Side-chain swaps in a nanobody against a polymerase beta nucleotidyltransferase domain

The nanobody covers a surface of helix, strand and loop, mostly near the C-terminal end of its target, a polymerase beta nucleotidyltransferase domain-containing protein from the Patescibacteria group. All structures and effects described here are predictions, and none rests on measurement.

Target sequence: MIKRKYLKEITKTICRIQPNKNAQFFIYGSSLIKKRFGDVDLGIMGDVKKVDIIKLKEEFTNSTLPYFVDVVNFNTASKAFKENVFNKKIVWIKP

Starting nanobody: DVQLVESGGGLVQPGGSLRLSCAASESIAGWPALAWYRQGPGEQRELVAVIIGRTNTFYADSVKGRFTISRDNAKNMVYLLMSNLRPEDTAVYYCNRGHEGPWGQGTQVTVSS

Structure prediction before any mutation:
């Protein structure tokens, strides 16, 4: 599972881009379950601008996090994908 | 320790309506999301509805168009309005913050002719 210090760094990165307060962020996928993992899946939903997603991807690419952070826009994701994700463990981020 | 207490379940005929309530022991105003799940006899717990932020909602296909999730942050309440109920909706219903637990006792909904 992802360590708390890295969750805090992800939260700080989200805060730096000053997202709309109606945007919601969450971690899902294998980083919440597996002992070893290469990617952290970050979901975004709500009032999210495309430029904010681009900024966030750039911030994570340039970060010192030991993971690739895969930023996924759930507003455009398939209904089947969202249903599958929301039926499993997720961690909501409170920036 | 946050407690979420479900209520409002009961026995109802097919086509009927119920409103489920979930009371939180603390303010929910800052909570990013709240959800309803259900577990039928011998089945795994499944997602029913999610409210993300104040107004963004997502519903399982099996309930879309029949169920409405809402939240009242001032009252620390989450609701599930269920209409046009079917026998397949029979389950124990749970509210949750969108994580695996701890779960409350739930509220039983039984749809039977």
């Amino acid at each position: 599972m992802i360590k708390r210090k890295y969750l805090k760094e992800i939260t700080k990165t989200i805060c730096r881009i000053q997202p709309n307060k109606n945007a919601q962020f969450f971690i899902y996928g294998s980083s919440l379950i597996k002992k070893r993992f290469g990617d952290v899946d970050l979901g975004i939903m709500g009032d999210v601008k495309k430029v904010d997603i681009i900024k966030l991807k750039e911030e994570f690419t340039n970060s010192t996090l030991p993971y690739f952070v895969d930023v996924v826009n759930f507003n455009t994701a398939s209904k089947a994908f969202k249903e599958n994700v929301f039926n499993k463990k997720i961690v909501w981020i409170k920036p | 320790d946050v407690q979420l207490v479900e209520s409002g379940g009961g026995l109802v005929q097919p086509g009927g309506s119920l409103r489920l309530s979930c009371a939180a022991s603390e303010s929910i105003a800052g909570w990013p999301a709240l959800a309803w799940y259900r577990q039928g006899p011998g089945e795994q717990r499944e997602l029913v509805a999610v409210i993300i932020g104040r107004t963004n909602t997502f519903y399982a296909d099996s309930v879309k168009g029949r169920f409405t999730i809402s939240r009242d942050n001032a009252k620390n309440m989450v609701y599930l309005l269920m209409s046009n109920l079917r026998p397949e909706d029979t389950a124990v219903y749970y509210c949750n913050r969108g994580h695996e637990g701890p779960w409350g006792q739930g509220t039983q909904v039984t749809v039977s002719s």

Residues are numbered sequentially along each chain, not by an antibody scheme. The covered surface includes target Q24 and M45 on strands, K79, K82, E83, F86 and N87 in a helical stretch, and W92 in a loop. Every swap is in the nanobody and is compared with the reference, the best design up to that round.

Round 1. G98V replaces a CDR3 glycine that only grazes target I90 and W92. The predicted hold on the target is neither tighter nor looser, and the starting design remains the reference. The valine rests against target F86, I90 and W92, and binder H99 reaches target N87. However, binder I52 loses target W92 and binder F58 loses target F86, so gains and losses may cancel.

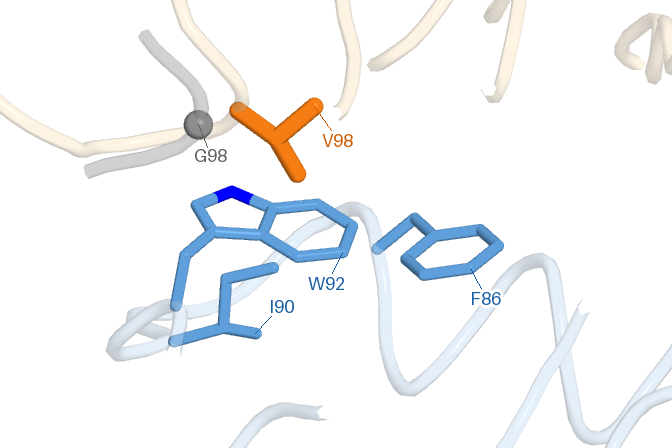
G98V beside target F86, I90 and W92, with the old side chain gray, the new one orange and target residues blue. These views use one predicted model apiece and draw its polar contacts as dashes; a bond that most other predictions lack is treated as absent in the text.

Round 2. I52R replaces a CDR2 isoleucine that lies against target Q24, M45, F86 and W92. The variant is predicted to be a weaker binder than the reference and is dropped. It yields no reliable bound arrangement. A long, charged side chain probably fits poorly into this largely nonpolar site.

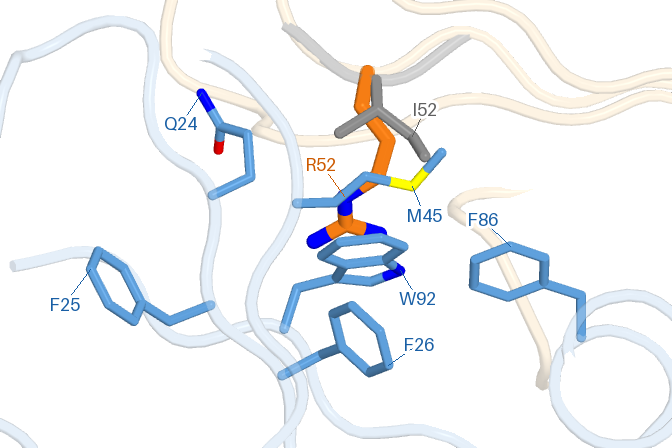
I52R laid onto the earlier pose, with target Q24, F25, F26, M45, F86 and W92.

Round 3. R54E reverses the charge of a CDR2 residue with no lasting target contact. With this swap, the expected result is tighter binding, and the variant becomes the reference. The glutamate makes no lasting contact either, so contacts do not explain the gain. Longer-range attraction to the lysine-rich target is one possibility.

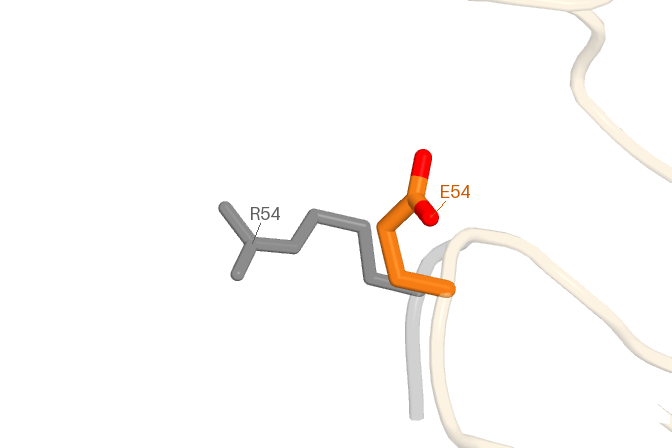
R54E, with no target residue near enough to draw.

Round 4. T55G removes the side chain of the next CDR2 residue, which also has no steady partner on the target. The modelled grip is looser than before, and the threonine stays. The glycine gains no contact, while binder V50 loses target F86. Added loop flexibility may unsettle the neighbouring packing.

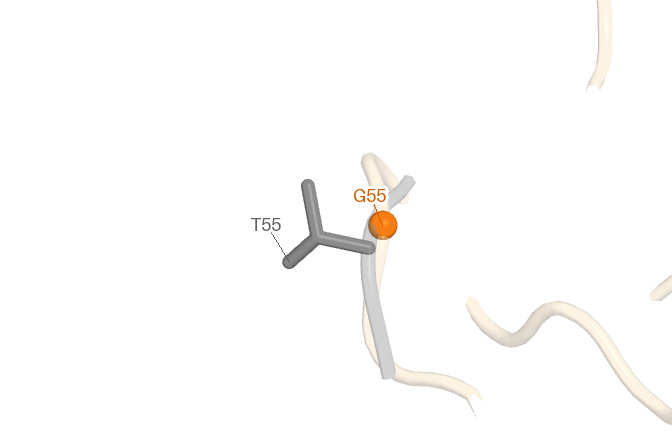
T55G, with no target residue within drawing range.

Round 5. A33V enlarges a CDR1 alanine that sits against target W92. The calculation suggests much poorer binding, and the swap is discarded. No dependable pose emerges, possibly because there is no room for two more methyl groups beside the tryptophan.

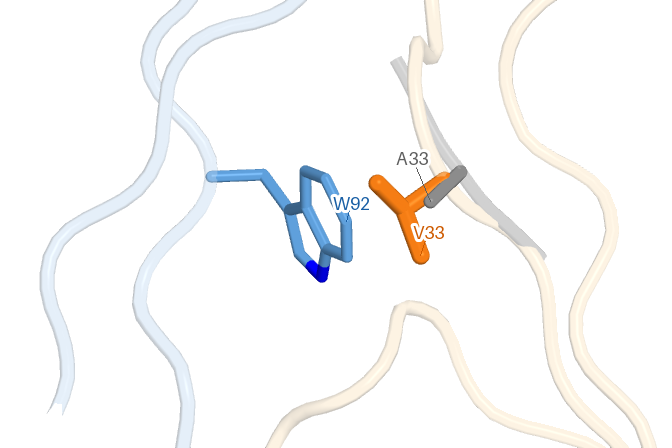
A33V laid onto the earlier pose, next to target W92.

Round 6. I52A shortens the isoleucine that contacts target Q24, M45, F86 and W92. The computed hold is much tighter, and the new reference carries R54E+I52A. The alanine gives up target F86 but keeps the other three, and binder N56 gains a hydrogen bond to target Q24. The smaller side chain probably lets CDR2 settle more comfortably against the strands.

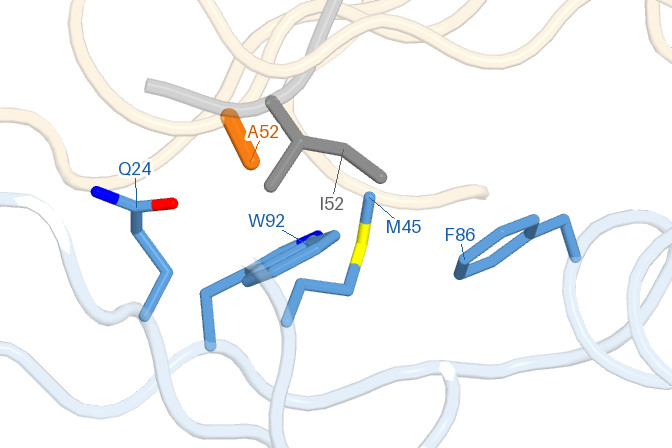
I52A with target Q24, M45, F86 and W92.

Round 7. P32I replaces a CDR1 proline that touches target W92 and K94 in the reference. The variant is predicted to be a far weaker binder and is set aside. The isoleucine keeps both contacts and adds target I93, but binder F58 loses target K79. The proline's compact, rigid ring may matter more than added nonpolar surface.

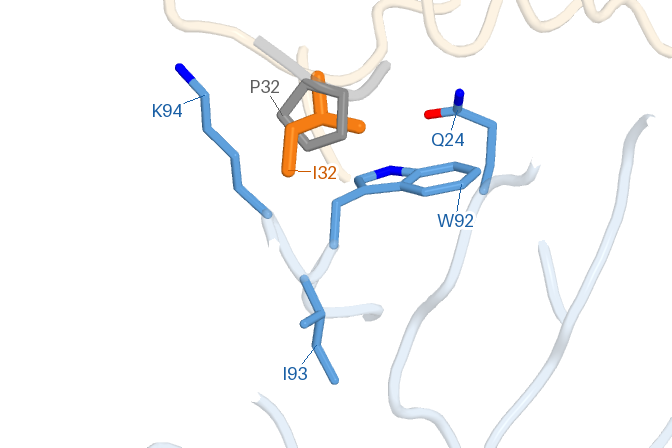
P32I with target Q24, W92, I93 and K94.

Round 8. T55G+G98F+H99Y alters CDR2 and CDR3. In the reference, T55 has no steady contact and G98 forms a backbone-to-backbone hydrogen bond with target I90. H99 touches target N87 and K88 and hydrogen-bonds to the N87 backbone. Much looser binding is expected, and the combination is dropped.

The nanobody adopts a different pose. F98 lies on target Q24, M45, F86 and W92, while Y99 meets target M45, K82, E83 and F86 and hydrogen-bonds to E83. G55 still has no partner. The rings thus take over surface that CDR2 had covered. T55G is unfavorable alone in round 4, but its share here is unknown.

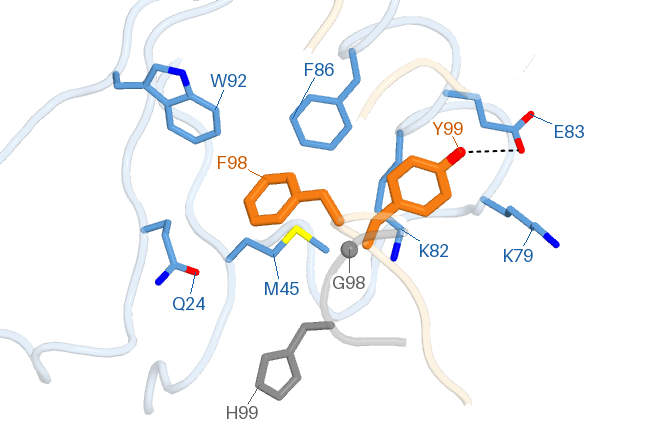
G98F+H99Y, with the old binder laid onto the new pose, and target Q24, M45, K79, K82, E83, F86 and W92.

Round 9. G30V+P32Q+F58L changes a glycine that brushes target K94, the proline on target W92 and K94, and a CDR2 phenylalanine spanning target K79, K82, E83 and F86. The modelled grip is far looser, so the reference stands.

V30 has no steady contact, Q32 keeps only target W92, and L58 keeps only target K79 and K82. Binder Y37 gains a hydrogen bond to the target F86 backbone. Against that, binder A52 loses target W92, and the hydrogen bonds from binder N56 to target Q24 and binder D61 to target E83 disappear. The losses are widespread and cannot be assigned to one swap.

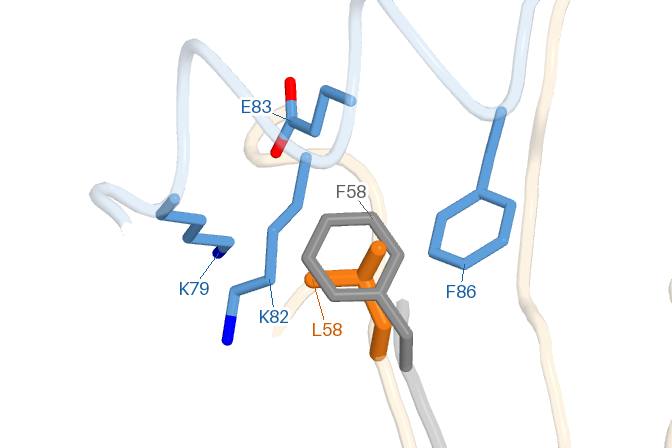
F58L with target K79, K82, E83 and F86.

Round 10. F58Y adds a hydroxyl to the ring that spans target K79, K82, E83 and F86. The prediction points to poorer binding, and the phenylalanine stays. The tyrosine retains only target K82 and F86. Binder V50 loses target F86, and binder D61 loses its backbone hydrogen bond to target E83. Even this small polar addition appears to disturb the fit against the helix.

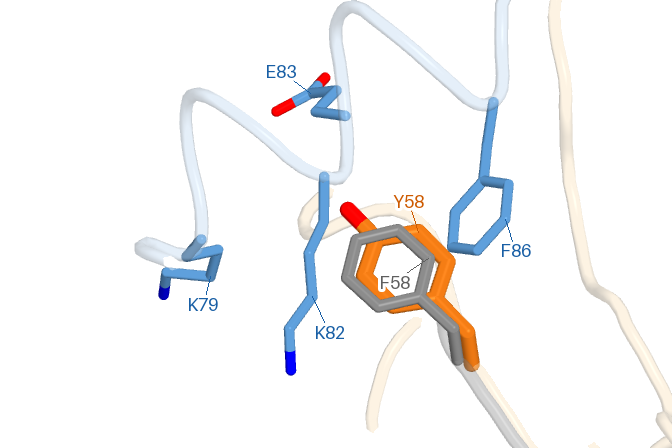
F58Y with target K79, K82, E83 and F86.

Round 11. P32Y puts an aromatic ring in place of the proline on target W92 and K94. The predicted hold is much looser, and the swap is not kept. The tyrosine touches target Q24, I93, K94 and P95 but leaves W92. Isoleucine keeps W92 and also fares badly, so proline's shape or backbone restraint is the likelier common explanation.

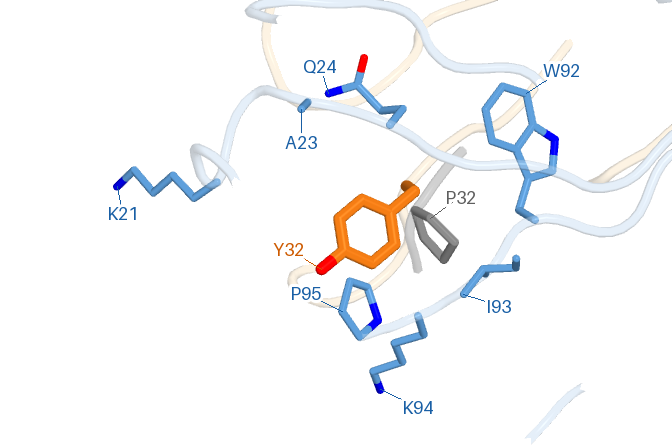
P32Y with target K21, A23, Q24, W92, I93, K94 and P95.

Round 12. G53D+G98M+E100D replaces a CDR2 glycine grazing target Q24, the glycine bonded to target I90, and a CDR3 glutamate skimming target I90 and V91. The variant is modelled as a far weaker binder and is discarded. No trustworthy pose results. Losing two glycines could strain the loops, although no swap is isolated.

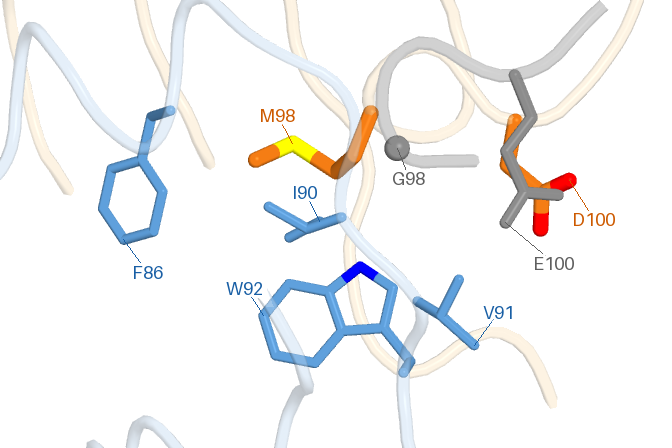
G98M+E100D with target F86, I90, V91 and W92.

Round 13. F58W enlarges the ring lying across target K79, K82, E83 and F86. Much looser binding is expected, and the reference is unchanged. The tryptophan keeps target E83 and F86 but loses both lysines. Binder V50 also loses target F86, and binder G98 loses its hydrogen bond to target I90. The larger ring probably disturbs the seating as far away as CDR3.

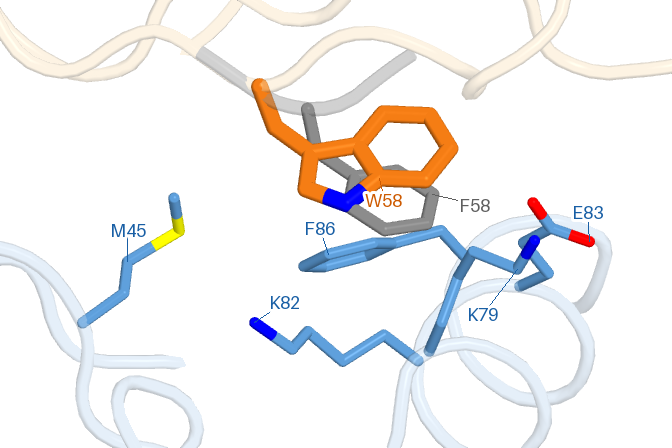
F58W with target M45, K79, K82, E83 and F86.

Round 14. G53H+F58W+G98E replaces the glycine near target Q24, the phenylalanine on the target helix and the glycine bonded to target I90. The computed grip is far looser, and the variant is dropped. It cannot be placed on the target with confidence. F58W alone is already costly, so the effects of the other two swaps remain unclear.

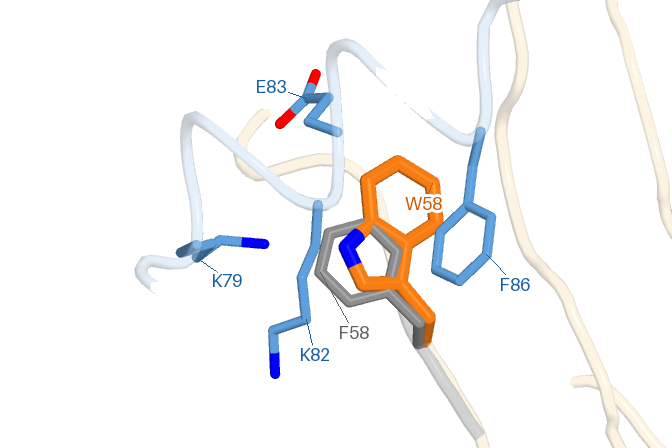
F58W laid onto the earlier pose, with target K79, K82, E83 and F86.

Round 15. R97V replaces a CDR3 arginine that has only marginal contact with target W92 in the reference. The calculation suggests essentially unchanged binding, and the arginine is retained. The valine's contact with W92 is equally faint, which implies that the arginine side chain contributes little here.

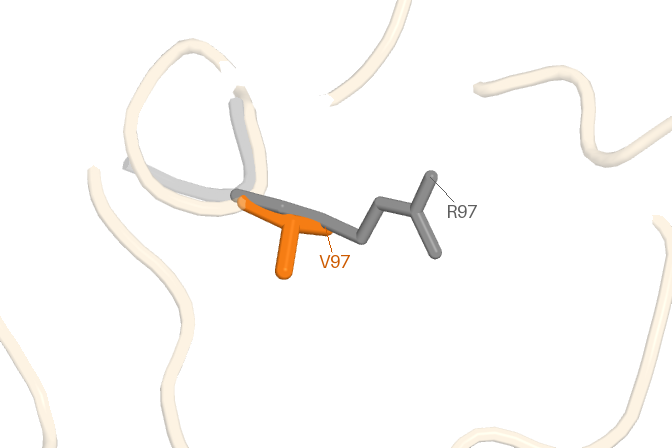
R97V, with no target residue close enough to show.

Round 16. A52K+G53D+F58G changes three CDR2 residues: the alanine on target Q24, M45 and W92, the glycine near target Q24, and the phenylalanine on the helix. The predicted hold is much looser, and none of the swaps is kept. No credible pose is found. Lysine may be too long and charged, as arginine seems to be in round 2, and the loss of the ring at 58 could compound this.

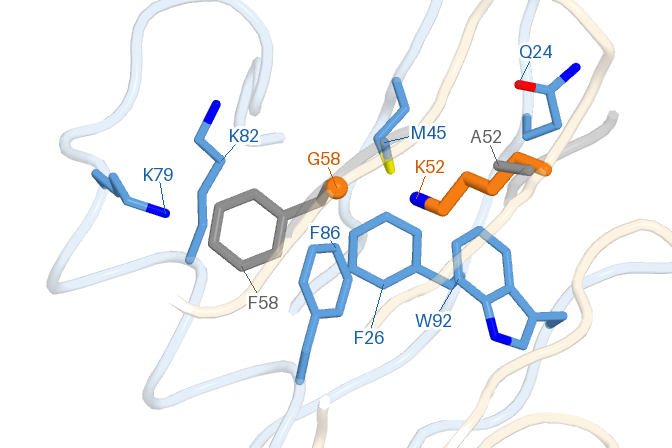
A52K+F58G laid onto the earlier pose, with target Q24, F26, M45, K79, K82, F86 and W92.

Round 17. G53L+F58L+Y59N replaces the same glycine and phenylalanine, along with a CDR2 tyrosine whose backbone hydrogen-bonds to target K79. The variant is predicted to be a far weaker binder, and the reference holds. Its placement is too uncertain to assign contacts. Crowding near target Q24 and reduced coverage of the helix are both plausible causes.

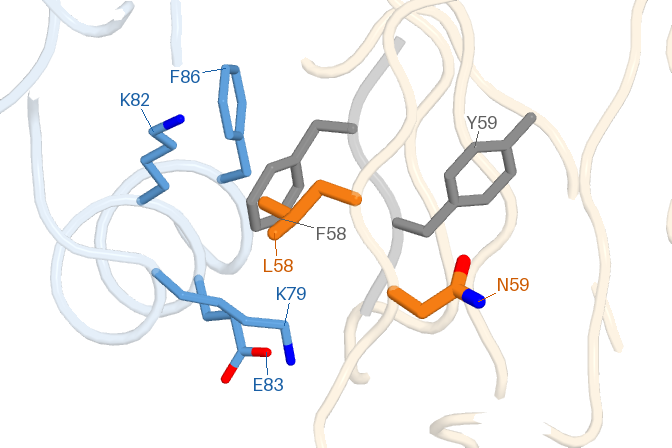
F58L+Y59N with target K79, K82, E83 and F86.

Round 18. G98F+H99Y+G101E replaces three CDR3 residues: the glycine bonded to target I90, the histidine on target N87 and K88, and a glycine with no steady contact. Tighter binding is expected, and this variant becomes the reference.

F98 nestles against target F86, I90 and W92. Y99 hydrogen-bonds to target N87 and lies along N87, K88 and K89, while E101 has no steady partner. In the framework, binder Y37 gains contact with target N87 and a hydrogen bond to the F86 backbone, and the backbone of binder R45 bonds to target N87. The rings probably help by extending the existing interface. However, the same pair fares badly in round 8, with T55G and without G101E, so no single swap can be credited.

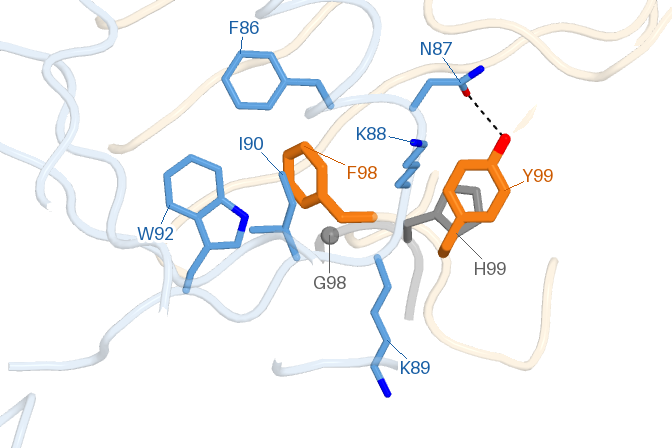
G98F+H99Y with target F86, N87, K88, K89, I90 and W92.

The best design overall carries I52A+R54E+G98F+H99Y+G101E. It is predicted to bind far better than the starting nanobody, and its interface is modelled with confidence.

Final nanobody: DVQLVESGGGLVQPGGSLRLSCAASESIAGWPALAWYRQGPGEQRELVAVIAGETNTFYADSVKGRFTISRDNAKNMVYLLMSNLRPEDTAVYYCNRFYEEPWGQGTQVTVSS

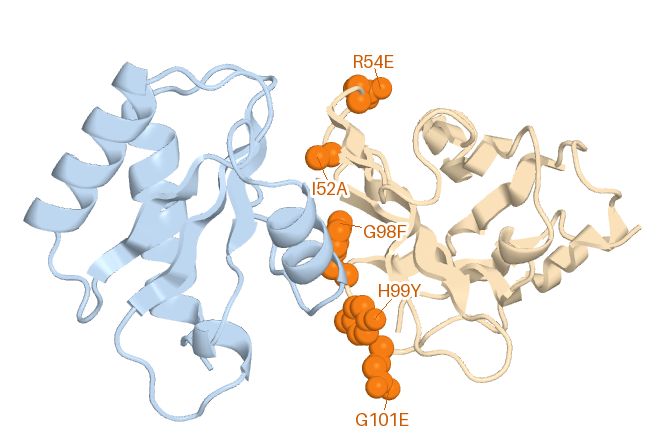
The final complex, with the target pale blue, the binder pale orange and side chains that differ from the start as orange spheres.

The predictions favor a binder that surrounds target F86 and W92 with closely fitting nonpolar side chains. Binder P32, A33 and A52 meet W92, binder L47, V50 and F58 meet F86, and binder F98 touches both. Positions 33 and 52 do best with alanine, position 32 with proline, and position 58 with phenylalanine. Polar contacts border this core: binder Y37, R45 and Y99 hydrogen-bond to target F86 or N87, and binder D61 forms a salt bridge with target K79. Glutamate is favored over arginine at 54, and aromatic rings at 98 and 99 are favored in combination with E101 and with T55 retained.

The predictions argue against extra bulk at 32, 33 or 58, long positive side chains at 52, and glycine at 55. Every variant replacing G53 also fares badly, although always alongside other swaps, so keeping that glycine is a precaution.